The target was a y4mF-family transcriptional regulator from Fibrobacter.

Target sequence (possibly a single domain): MEEIGKQIAERRKKKGLSQQDLAEMSGISPRTINSVEQGKANPSINVLNKMVRPLGFVVTLSERVRHE

Starting antibody Fv, with VH and VL each numbered sequentially: VH: EVQLVESGGGLVKPGGSLRLSCAASGFTFSEHVMHWVRQTPEKRLEWVATINKDGSKKYFPDSVKGRFTISRDNAKNSLYLQMNSLRAEDTAVYYCARQIGTLISPALIPITVWGQGTTVTVSS VL: DIVMTQTPLSLSVTPGQPASISCKSSQRLPEYEGLISLNWYLQKPGQSPQLLIYYVSNRFSGVPDRFSGSGSGTDFTLKISRVEAEDVGVYYCMQGAQLPITFGGGTKVEIK

Predicted starting complex, target first:
Amino acid sequence: MEEIGKQIAERRKKKGLSQQDLAEMSGISPRTINSVEQGKANPSINVLNKMVRPLGFVVTLSERVRHE
Amino acid sequence: EVQLVESGGGLVKPGGSLRLSCAASGFTFSEHVMHWVRQTPEKRLEWVATINKDGSKKYFPDSVKGRFTISRDNAKNSLYLQMNSLRAEDTAVYYCARQIGTLISPALIPITVWGQGTTVTVSS
Amino acid sequence: DIVMTQTPLSLSVTPGQPASISCKSSQRLPEYEGLISLNWYLQKPGQSPQLLIYYVSNRFSGVPDRFSGSGSGTDFTLKISRVEAEDVGVYYCMQGAQLPITFGGGTKVEIK
């Protein structure tokens, strides 16, 4: 969650959006957005998708790749 | 409550000038990119002008470039459109519009709030 | 300039039935970091436009889930799964991917 939260915050800032702007676009509260970005929340997949779609992300599964 | 109220419309002869004003309330005006969009009598929507937060960057379509000027006064929560050398095709309802976020290009963030509009008629 | 062409020009829908509106751009809308600035507005009778859908498929806050958007490239669609009386008005698509910002010609939706 901490790495995902950093990616969300960086993309949001790059697009010139405040946490309040993202809240208005996504329908997710500014408090929840801040908690997710700080790595302090464990949101549902539905909440996470709502937060990241306005930023051009989608939540998907990736196949494991073993790094030796 | 977020409000945008346009004023200054009226009847003007071709070649004349008008200055439109937009009074903003209910939000931090200085933090938003602002636009003018007009609606023709045929109900087509046409973008007219864009201004960034501090007024340092202004954008216009070719149809009005050189004739129209956009400005803002963040201390008065006001947006302005100075229209010169008016033509019949400038006849429209002019809307003041607020953008969410600060990015203008290359992926313009949507316009989220529109005023009620003020009518400009350019006719002999 | 990118020309946005909407079809149909008007649509008369029985309440509770679906509606679909097409918006086609004269050239591929450029994608920027996973986003395409293709947006949908509704202008209800006597009102100013209001945002429904932004970036192709995202519903703006407060917009009912019966509204959905899709598309890519040059072809974009707004769907209303069950038209209600308050959905009457003129629908406009808008692209903000490239200046000048351009709008579709509008689609009038009526109940009948």

All structures and binding effects described here were predicted by computation, not measured at the bench.

## VL Y55L

The predicted effect of VL Y55L on binding was unfavorable. In the starting design, Tyr55 of CDR-L2 lay against the target's Met25, whereas leucine only grazed target Pro54. VH Ile109 and VL Phe60 picked up contact with Met25, but VH Thr102 lost a hydrogen bond to the backbone of target Gly16. The shorter, branched side chain probably could not stand in for the flat ring, and the starting design remained the current lead.

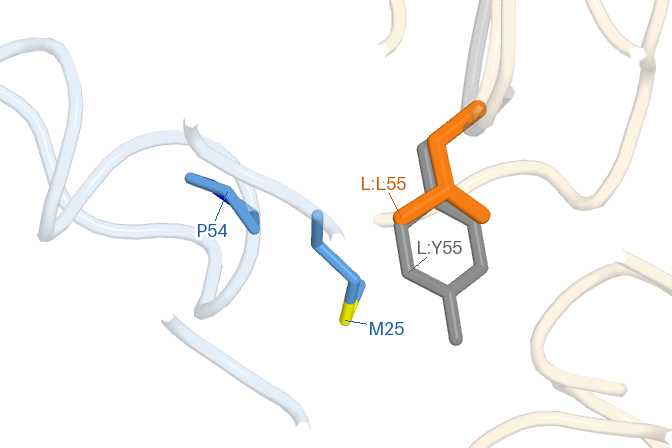
VL Y55L beside target Met25 and Pro54, with the old side chain in gray, the new one in orange and target residues in blue. Only one of the repeated predictions is pictured each time, with dashes for its possible hydrogen bonds; some don't hold up in repeat predictions, and the text doesn't count them.

## VL N58D

With VL N58D, modelled binding stayed about where it was. Asn58, also in CDR-L2, had hydrogen-bonded to the target's Arg53, and aspartate turned that into a salt bridge. A charged pair must shed water to form, which may have cancelled the extra attraction. The change was not kept.

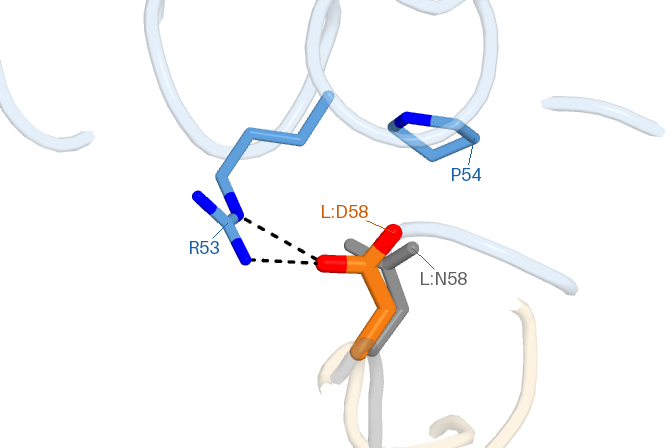
VL N58D with target Arg53 and Pro54.

## VL E33W

Against the current lead, VL E33W came out negative for computed binding. Glu33 in CDR-L1 had formed salt bridges with Arg11, Lys14 and Lys15, a basic patch on a target helix, along with a backbone hydrogen bond to Arg11. Tryptophan rested against the same residues but made none of those bonds. The patch apparently valued an opposite charge over a large surface, and a new hydrogen bond from VL Tyr55 to Lys15 did not make up the difference. Glutamate stayed.

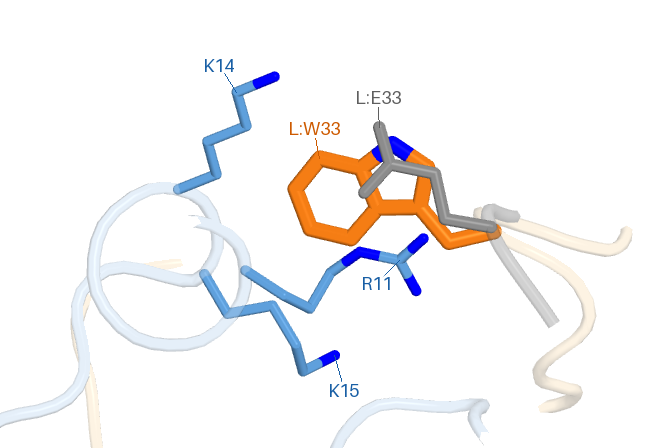
VL E33W with target Arg11, Lys14 and Lys15.

## VH L103W and VL N58W

The joint effect of VH L103W and VL N58W on binding was predicted to be strongly unfavorable. Leu103 in CDR-H3 had leaned on target Lys15, and VL Asn58 had bonded to target Arg53. With both tryptophans present, the antibody could not be placed reliably on the target, so there were no new contacts to interpret. Excess bulk was a plausible cause, though neither change could be blamed alone. Both were dropped.

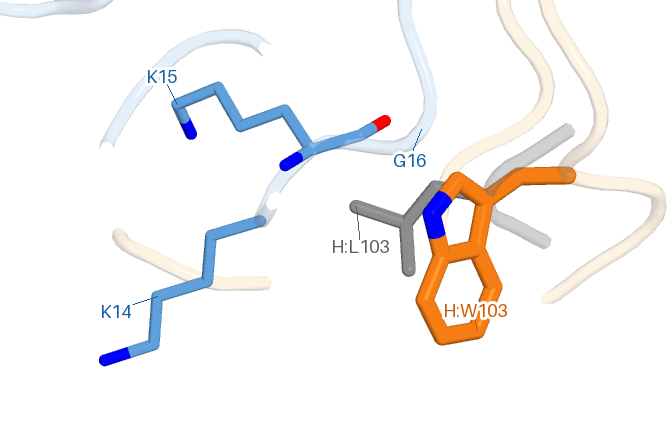
VH L103W with target Lys14, Lys15 and Gly16.

## VL Y55W

Predicted binding went down with VL Y55W. The larger ring kept tyrosine's contact with target Met25 and reached Pro54 as well. Elsewhere, however, VH Thr102 lost a hydrogen bond to target Gly16, and VL Glu33 and Leu35 lost their packing against target Lys14 and Leu55, respectively. Accommodating the indole may have cost the rest of the interface more than it gained locally, and tyrosine was retained.

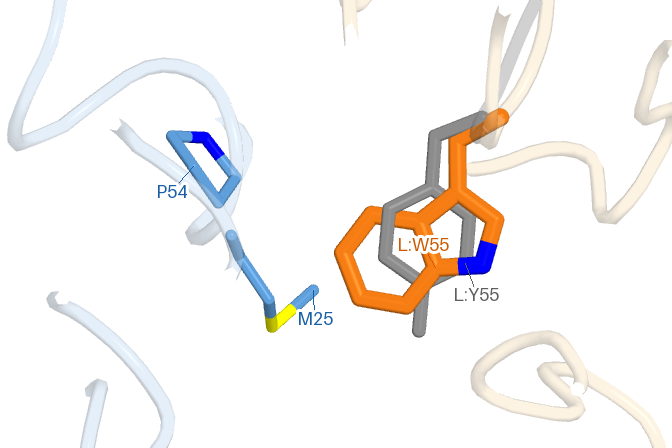
VL Y55W with target Met25 and Pro54.

## VL N58L

Compared with the current lead, VL N58L was positive for computed binding. Leucine gave up asparagine's hydrogen bond to target Arg53 and settled against both Arg53 and Pro54. An arginine's aliphatic stem and a proline ring offer a fair amount of nonpolar surface, which probably suited leucine better than it had asparagine or aspartate.

The packing around target Met25 also shifted, with VH Ile109 and VL Phe60 making contact as VL Tyr55 eased away, and VH Thr102 lost a hydrogen bond to target Gly16. This candidate became the current lead.

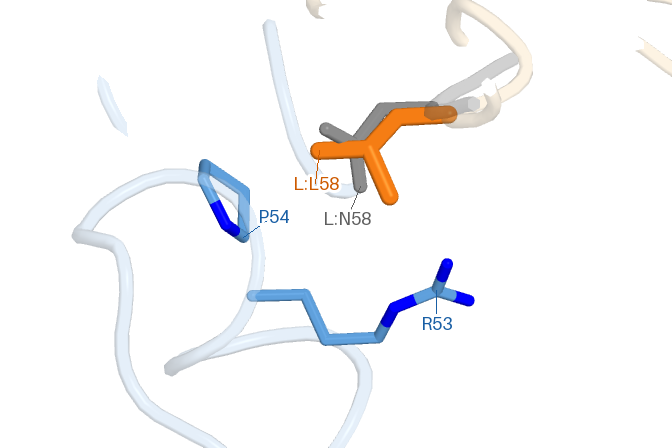
VL N58L with target Arg53 and Pro54.

## VL Y32Q and VL L35A

Together, VL Y32Q and VL L35A had essentially no predicted effect on binding. Position 32 of CDR-L1 only brushed target Lys15, whether as tyrosine or glutamine. Trimming Leu35 to alanine removed its contact with target Pro54 and Gly56. Meanwhile, VH Thr102 regained its hydrogen bond to target Gly16, VH Leu103 came against that glycine, and VL Glu33 made a backbone hydrogen bond to target Arg11. These gains may have balanced the loss. Neither change was carried forward.

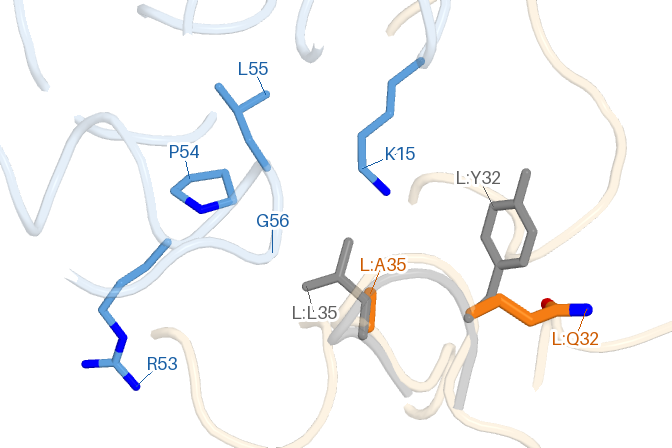
VL L35A and Y32Q with target Lys15, Arg53, Pro54, Leu55 and Gly56.

## VL Y54Q

With VL Y54Q, modelled binding fell. Tyr54, a framework residue next to CDR-L2, did two jobs: it hydrogen-bonded to the backbone of target Met25, and it packed against Met25 and Pro54. Glutamine preserved the hydrogen bond but lost the packing, which suggested that the ring itself mattered. The lead kept its tyrosine.

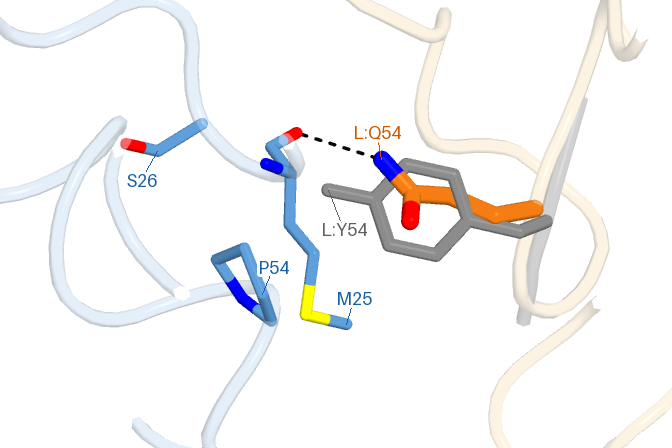
VL Y54Q with target Met25, Ser26 and Pro54.

## VL Y55L alongside Leu58

Made on the current lead, which now carried VL Leu58, VL Y55L was negative for computed binding. Here Tyr55 only skimmed target Met25 and Pro54, while leucine actually packed against Pro54, so the contacts did not explain the result. Leucine had nonetheless fared worse than tyrosine in both backgrounds, and it was set aside again.

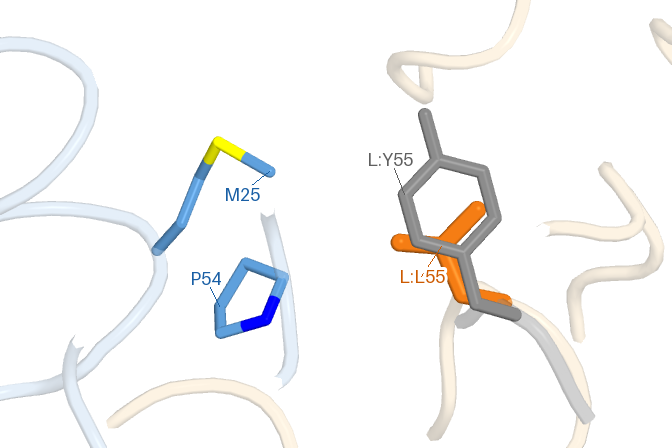
VL Y55L with target Met25 and Pro54.

## VL Y54K and VL S57D

The predicted effect of combining VL Y54K with VL S57D was a large loss of binding. Lysine abandoned tyrosine's contacts with target Met25 and Pro54, instead forming a salt bridge with target Glu24 and a hydrogen bond to its backbone. The antibody also sat differently on the target. Position 57 in CDR-L2 hardly reached target Arg53 as either serine or aspartate. Losing the tyrosine seemed the likelier cause, given Y54Q, but this candidate alone could not separate the changes. It was discarded.

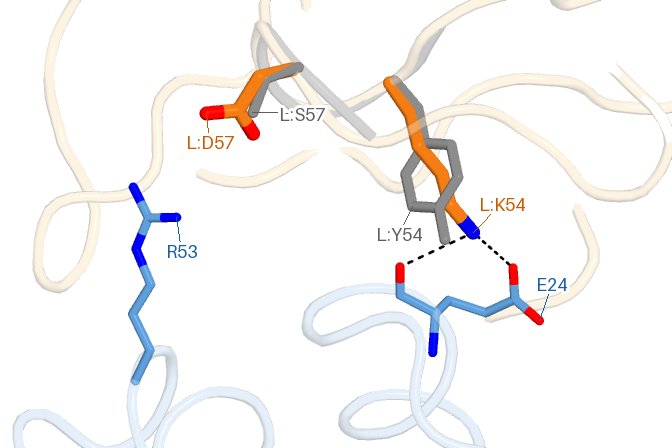
VL Y54K and S57D with target Glu24 and Arg53, the old binder superposed on the new pose.

## VH I100D

Predicted binding dropped sharply with VH I100D. Ile100 in CDR-H3 had lain across Asp21, Glu24 and Met25 on a target helix. The candidate gave no trustworthy binding geometry, so its own contacts were unknown. A reasonable inference was that aspartate both removed nonpolar packing and brought a negative charge up to two acidic residues. The lead was unchanged.

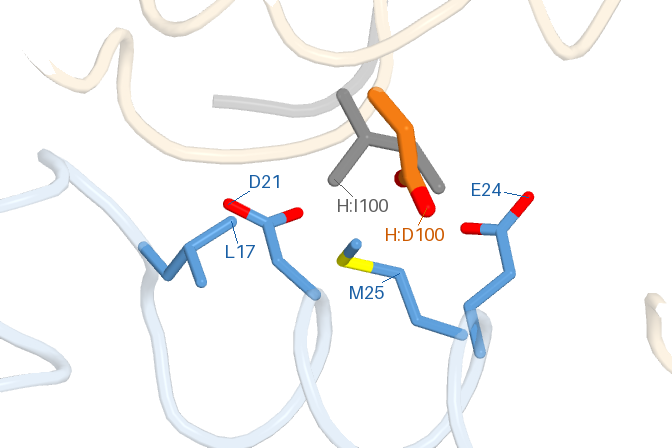
VH I100D superposed on the earlier design's pose, with target Leu17, Asp21, Glu24 and Met25.

## VL S57D

Set against the current lead, VL S57D by itself was positive for computed binding. Serine had scarcely reached target Arg53, whereas aspartate formed a salt bridge with it. The arginine now had an acidic partner at VL position 57 and a nonpolar one at 58, probably a good match for its charged tip and aliphatic stem. The result also pointed to Y54K as the trouble in the earlier pair. This candidate, carrying VL S57D and N58L, became the current lead.

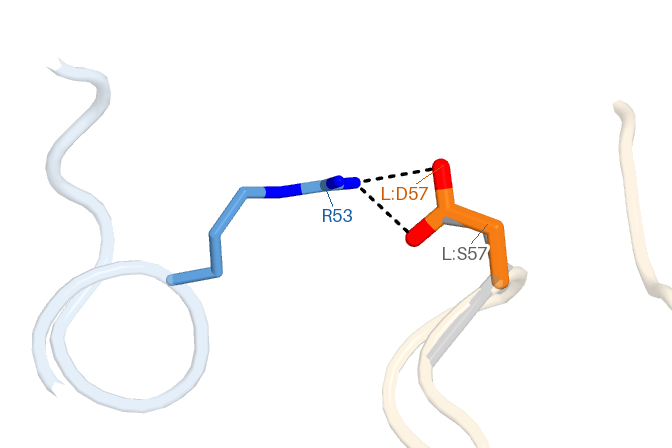
VL S57D with target Arg53.

## VH I109F

The modelled effect of VH I109F on binding was about nil. Ile109 in CDR-H3 rested on target Leu17 and Met25, and phenylalanine kept both contacts while extending to Lys15. Either hydrophobic side chain seemed to cover this surface adequately, so isoleucine stayed.

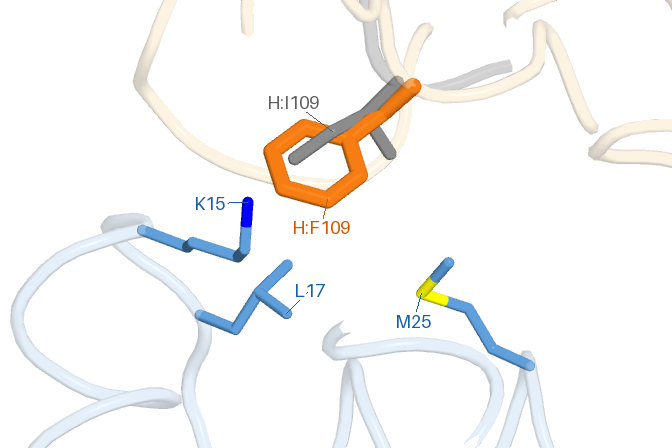
VH I109F with target Lys15, Leu17 and Met25.

## VL Y54L

With VL Y54L, predicted binding declined. Leucine made only glancing contact with target Met25, losing tyrosine's hydrogen bond to that residue's backbone and its packing against Met25 and Pro54. VL Leu35 also came away from target Lys15. Hydrophobic character alone appeared insufficient here, just as glutamine's hydrogen bond alone had been. The change was rejected.

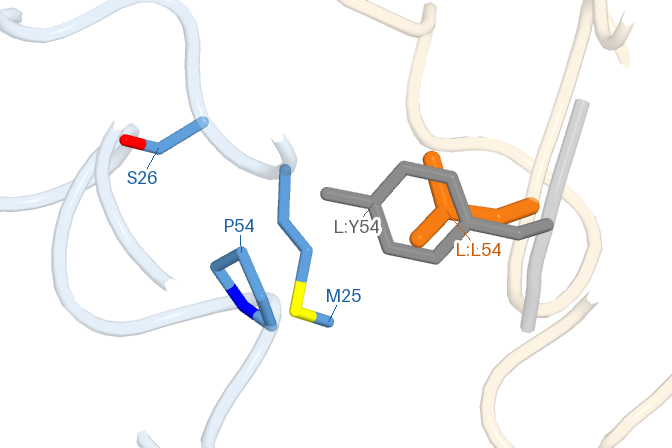
VL Y54L with target Met25, Ser26 and Pro54.

## VH I100P and VH T102S

Relative to the current lead, VH I100P with VH T102S came out positive for computed binding. Proline kept isoleucine's packing against target Asp21 and Met25 but no longer touched Glu24. Serine retained threonine's main-chain hydrogen bond with Gly16, in a target loop, and added another bond to that glycine's backbone.

Nearby, VH Gly101 gained a backbone hydrogen bond to target Asp21, VH Leu103 settled on Gly16, and VH Thr112 hydrogen-bonded to Glu24, although VL Leu35 lost contact with target Lys15. Proline may have held CDR-H3 in a suitable shape, or the smaller serine may have let it seat more closely; neither was tested alone. Both were carried into the current lead.

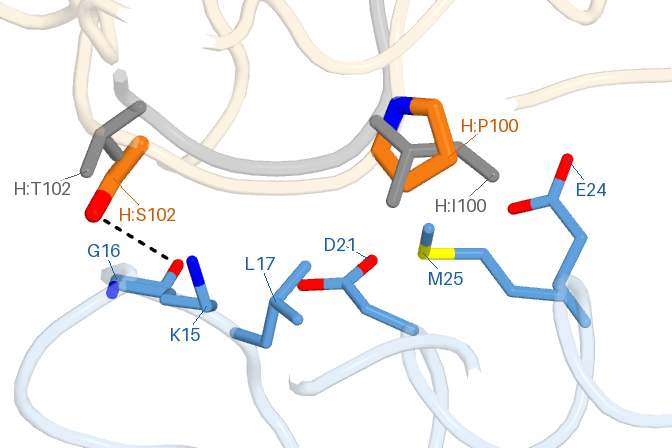
VH I100P and T102S with target Lys15, Gly16, Leu17, Asp21, Glu24 and Met25.

## VH S102I and VL Y54P

The predicted effect of VH S102I plus VL Y54P on binding was unfavorable. Isoleucine traded serine's hydrogen bonds to target Gly16 for simple packing, and its main chain bonded to target Lys15 instead. Proline at VL position 54 lost tyrosine's hydrogen bond and packing, and only just reached target Met25.

In CDR-H3, Pro100, Gly101 and Leu103 lost their contacts with target Met25, Asp21 and Lys15, respectively. New contacts from VL Tyr55 to Met25 and from VL Ser61 to target Glu24 evidently did not compensate. Either change could have contributed, and neither was kept.

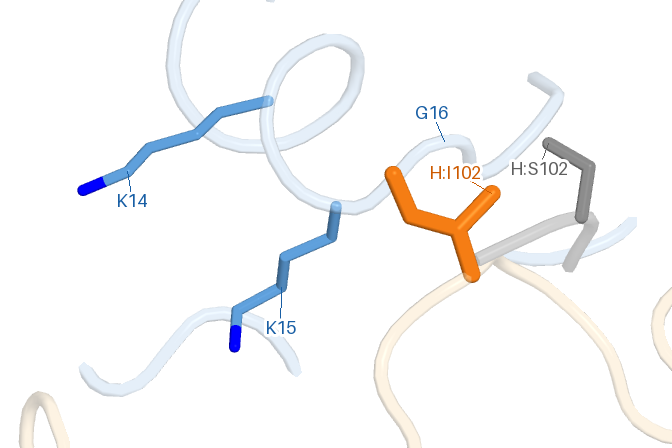
VH S102I with target Lys14, Lys15 and Gly16.

## VH P100I and VL E33Q

When VH P100I was paired with VL E33Q, modelled binding went down. Restoring isoleucine recovered packing against target Glu24, but VH Gly101 lost its backbone hydrogen bond to target Asp21, consistent with proline having shaped the loop. Glutamine at VL position 33 replaced the salt bridges to target Lys14 and Lys15 with a hydrogen bond to Lys15. Both losses were plausible costs, though their shares could not be separated. The current lead stood.

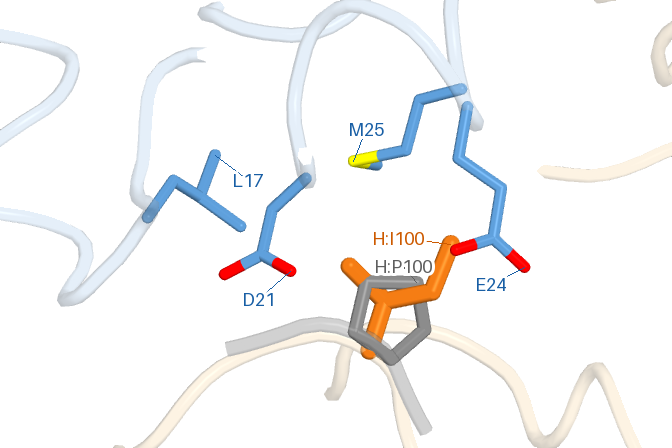
VH P100I with target Leu17, Asp21, Glu24 and Met25.

## VL F60L

Compared with the current lead, VL F60L was flat for computed binding. Phe60 in CDR-L2 had lain against target Glu24 and Met25, which leucine only grazed, while VL Glu33 gained packing against target Arg11 and Lys14. Either the ring contributed little or those gains offset its loss. Phenylalanine was retained.

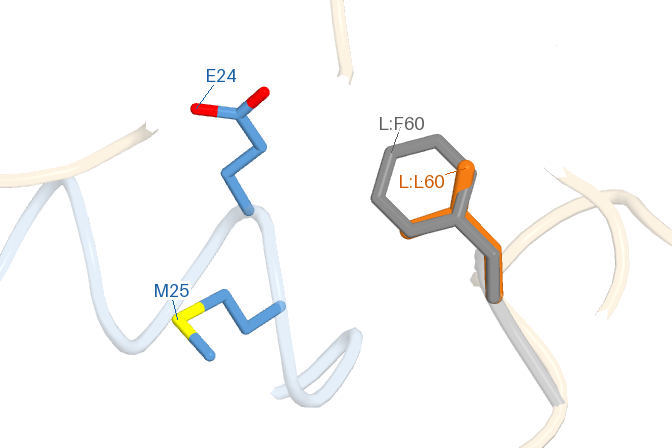
VL F60L with target Glu24 and Met25.

## The best design and what the target favored

The best design overall carried VH I100P and T102S together with VL S57D and N58L. It was predicted to bind far better than the starting Fv, and its interface was modelled with confidence.

Final sequence: VH: EVQLVESGGGLVKPGGSLRLSCAASGFTFSEHVMHWVRQTPEKRLEWVATINKDGSKKYFPDSVKGRFTISRDNAKNSLYLQMNSLRAEDTAVYYCARQPGSLISPALIPITVWGQGTTVTVSS VL: DIVMTQTPLSLSVTPGQPASISCKSSQRLPEYEGLISLNWYLQKPGQSPQLLIYYVDLRFSGVPDRFSGSGSGTDFTLKISRVEAEDVGVYYCMQGAQLPITFGGGTKVEIK

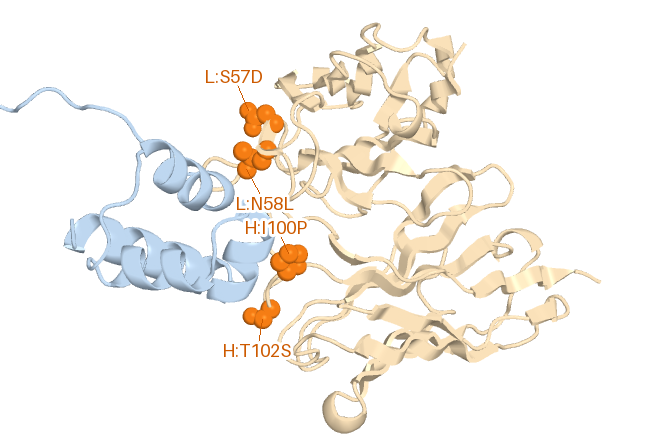
The whole final complex, with the target in pale blue, the binder in pale orange and the side chains that differ from the start as orange spheres.

The predictions favored nonpolar cover over the target's Met25 and Pro54, surrounded by matched charges. VL Tyr54 supplied both ring packing and a hydrogen bond to the target backbone, and every candidate that replaced it fared worse. Tyrosine was also preferred to leucine or tryptophan at VL position 55, despite its light contact. Target Arg53 was best served by an acid at VL position 57 and leucine at 58. The basic patch at target Lys14 and Lys15 favored glutamate at VL position 33, while target Glu24 paired with VH Arg98 and Thr112, neither of which was varied.

In CDR-H3, the predictions favored Pro100 and Ser102 as a pair, with the loop hydrogen-bonded to target Gly16 and Asp21, and a hydrophobic residue at VH position 109 over target Leu17 and Met25. That position tolerated phenylalanine, and VL positions 32, 35 and 60 also tolerated the changes tried. The things to avoid, on these predictions, were an acid at VH position 100, loss of the acid at VL position 33, loss of the tyrosine at VL position 54, and tryptophans placed together at VH position 103 and VL position 58.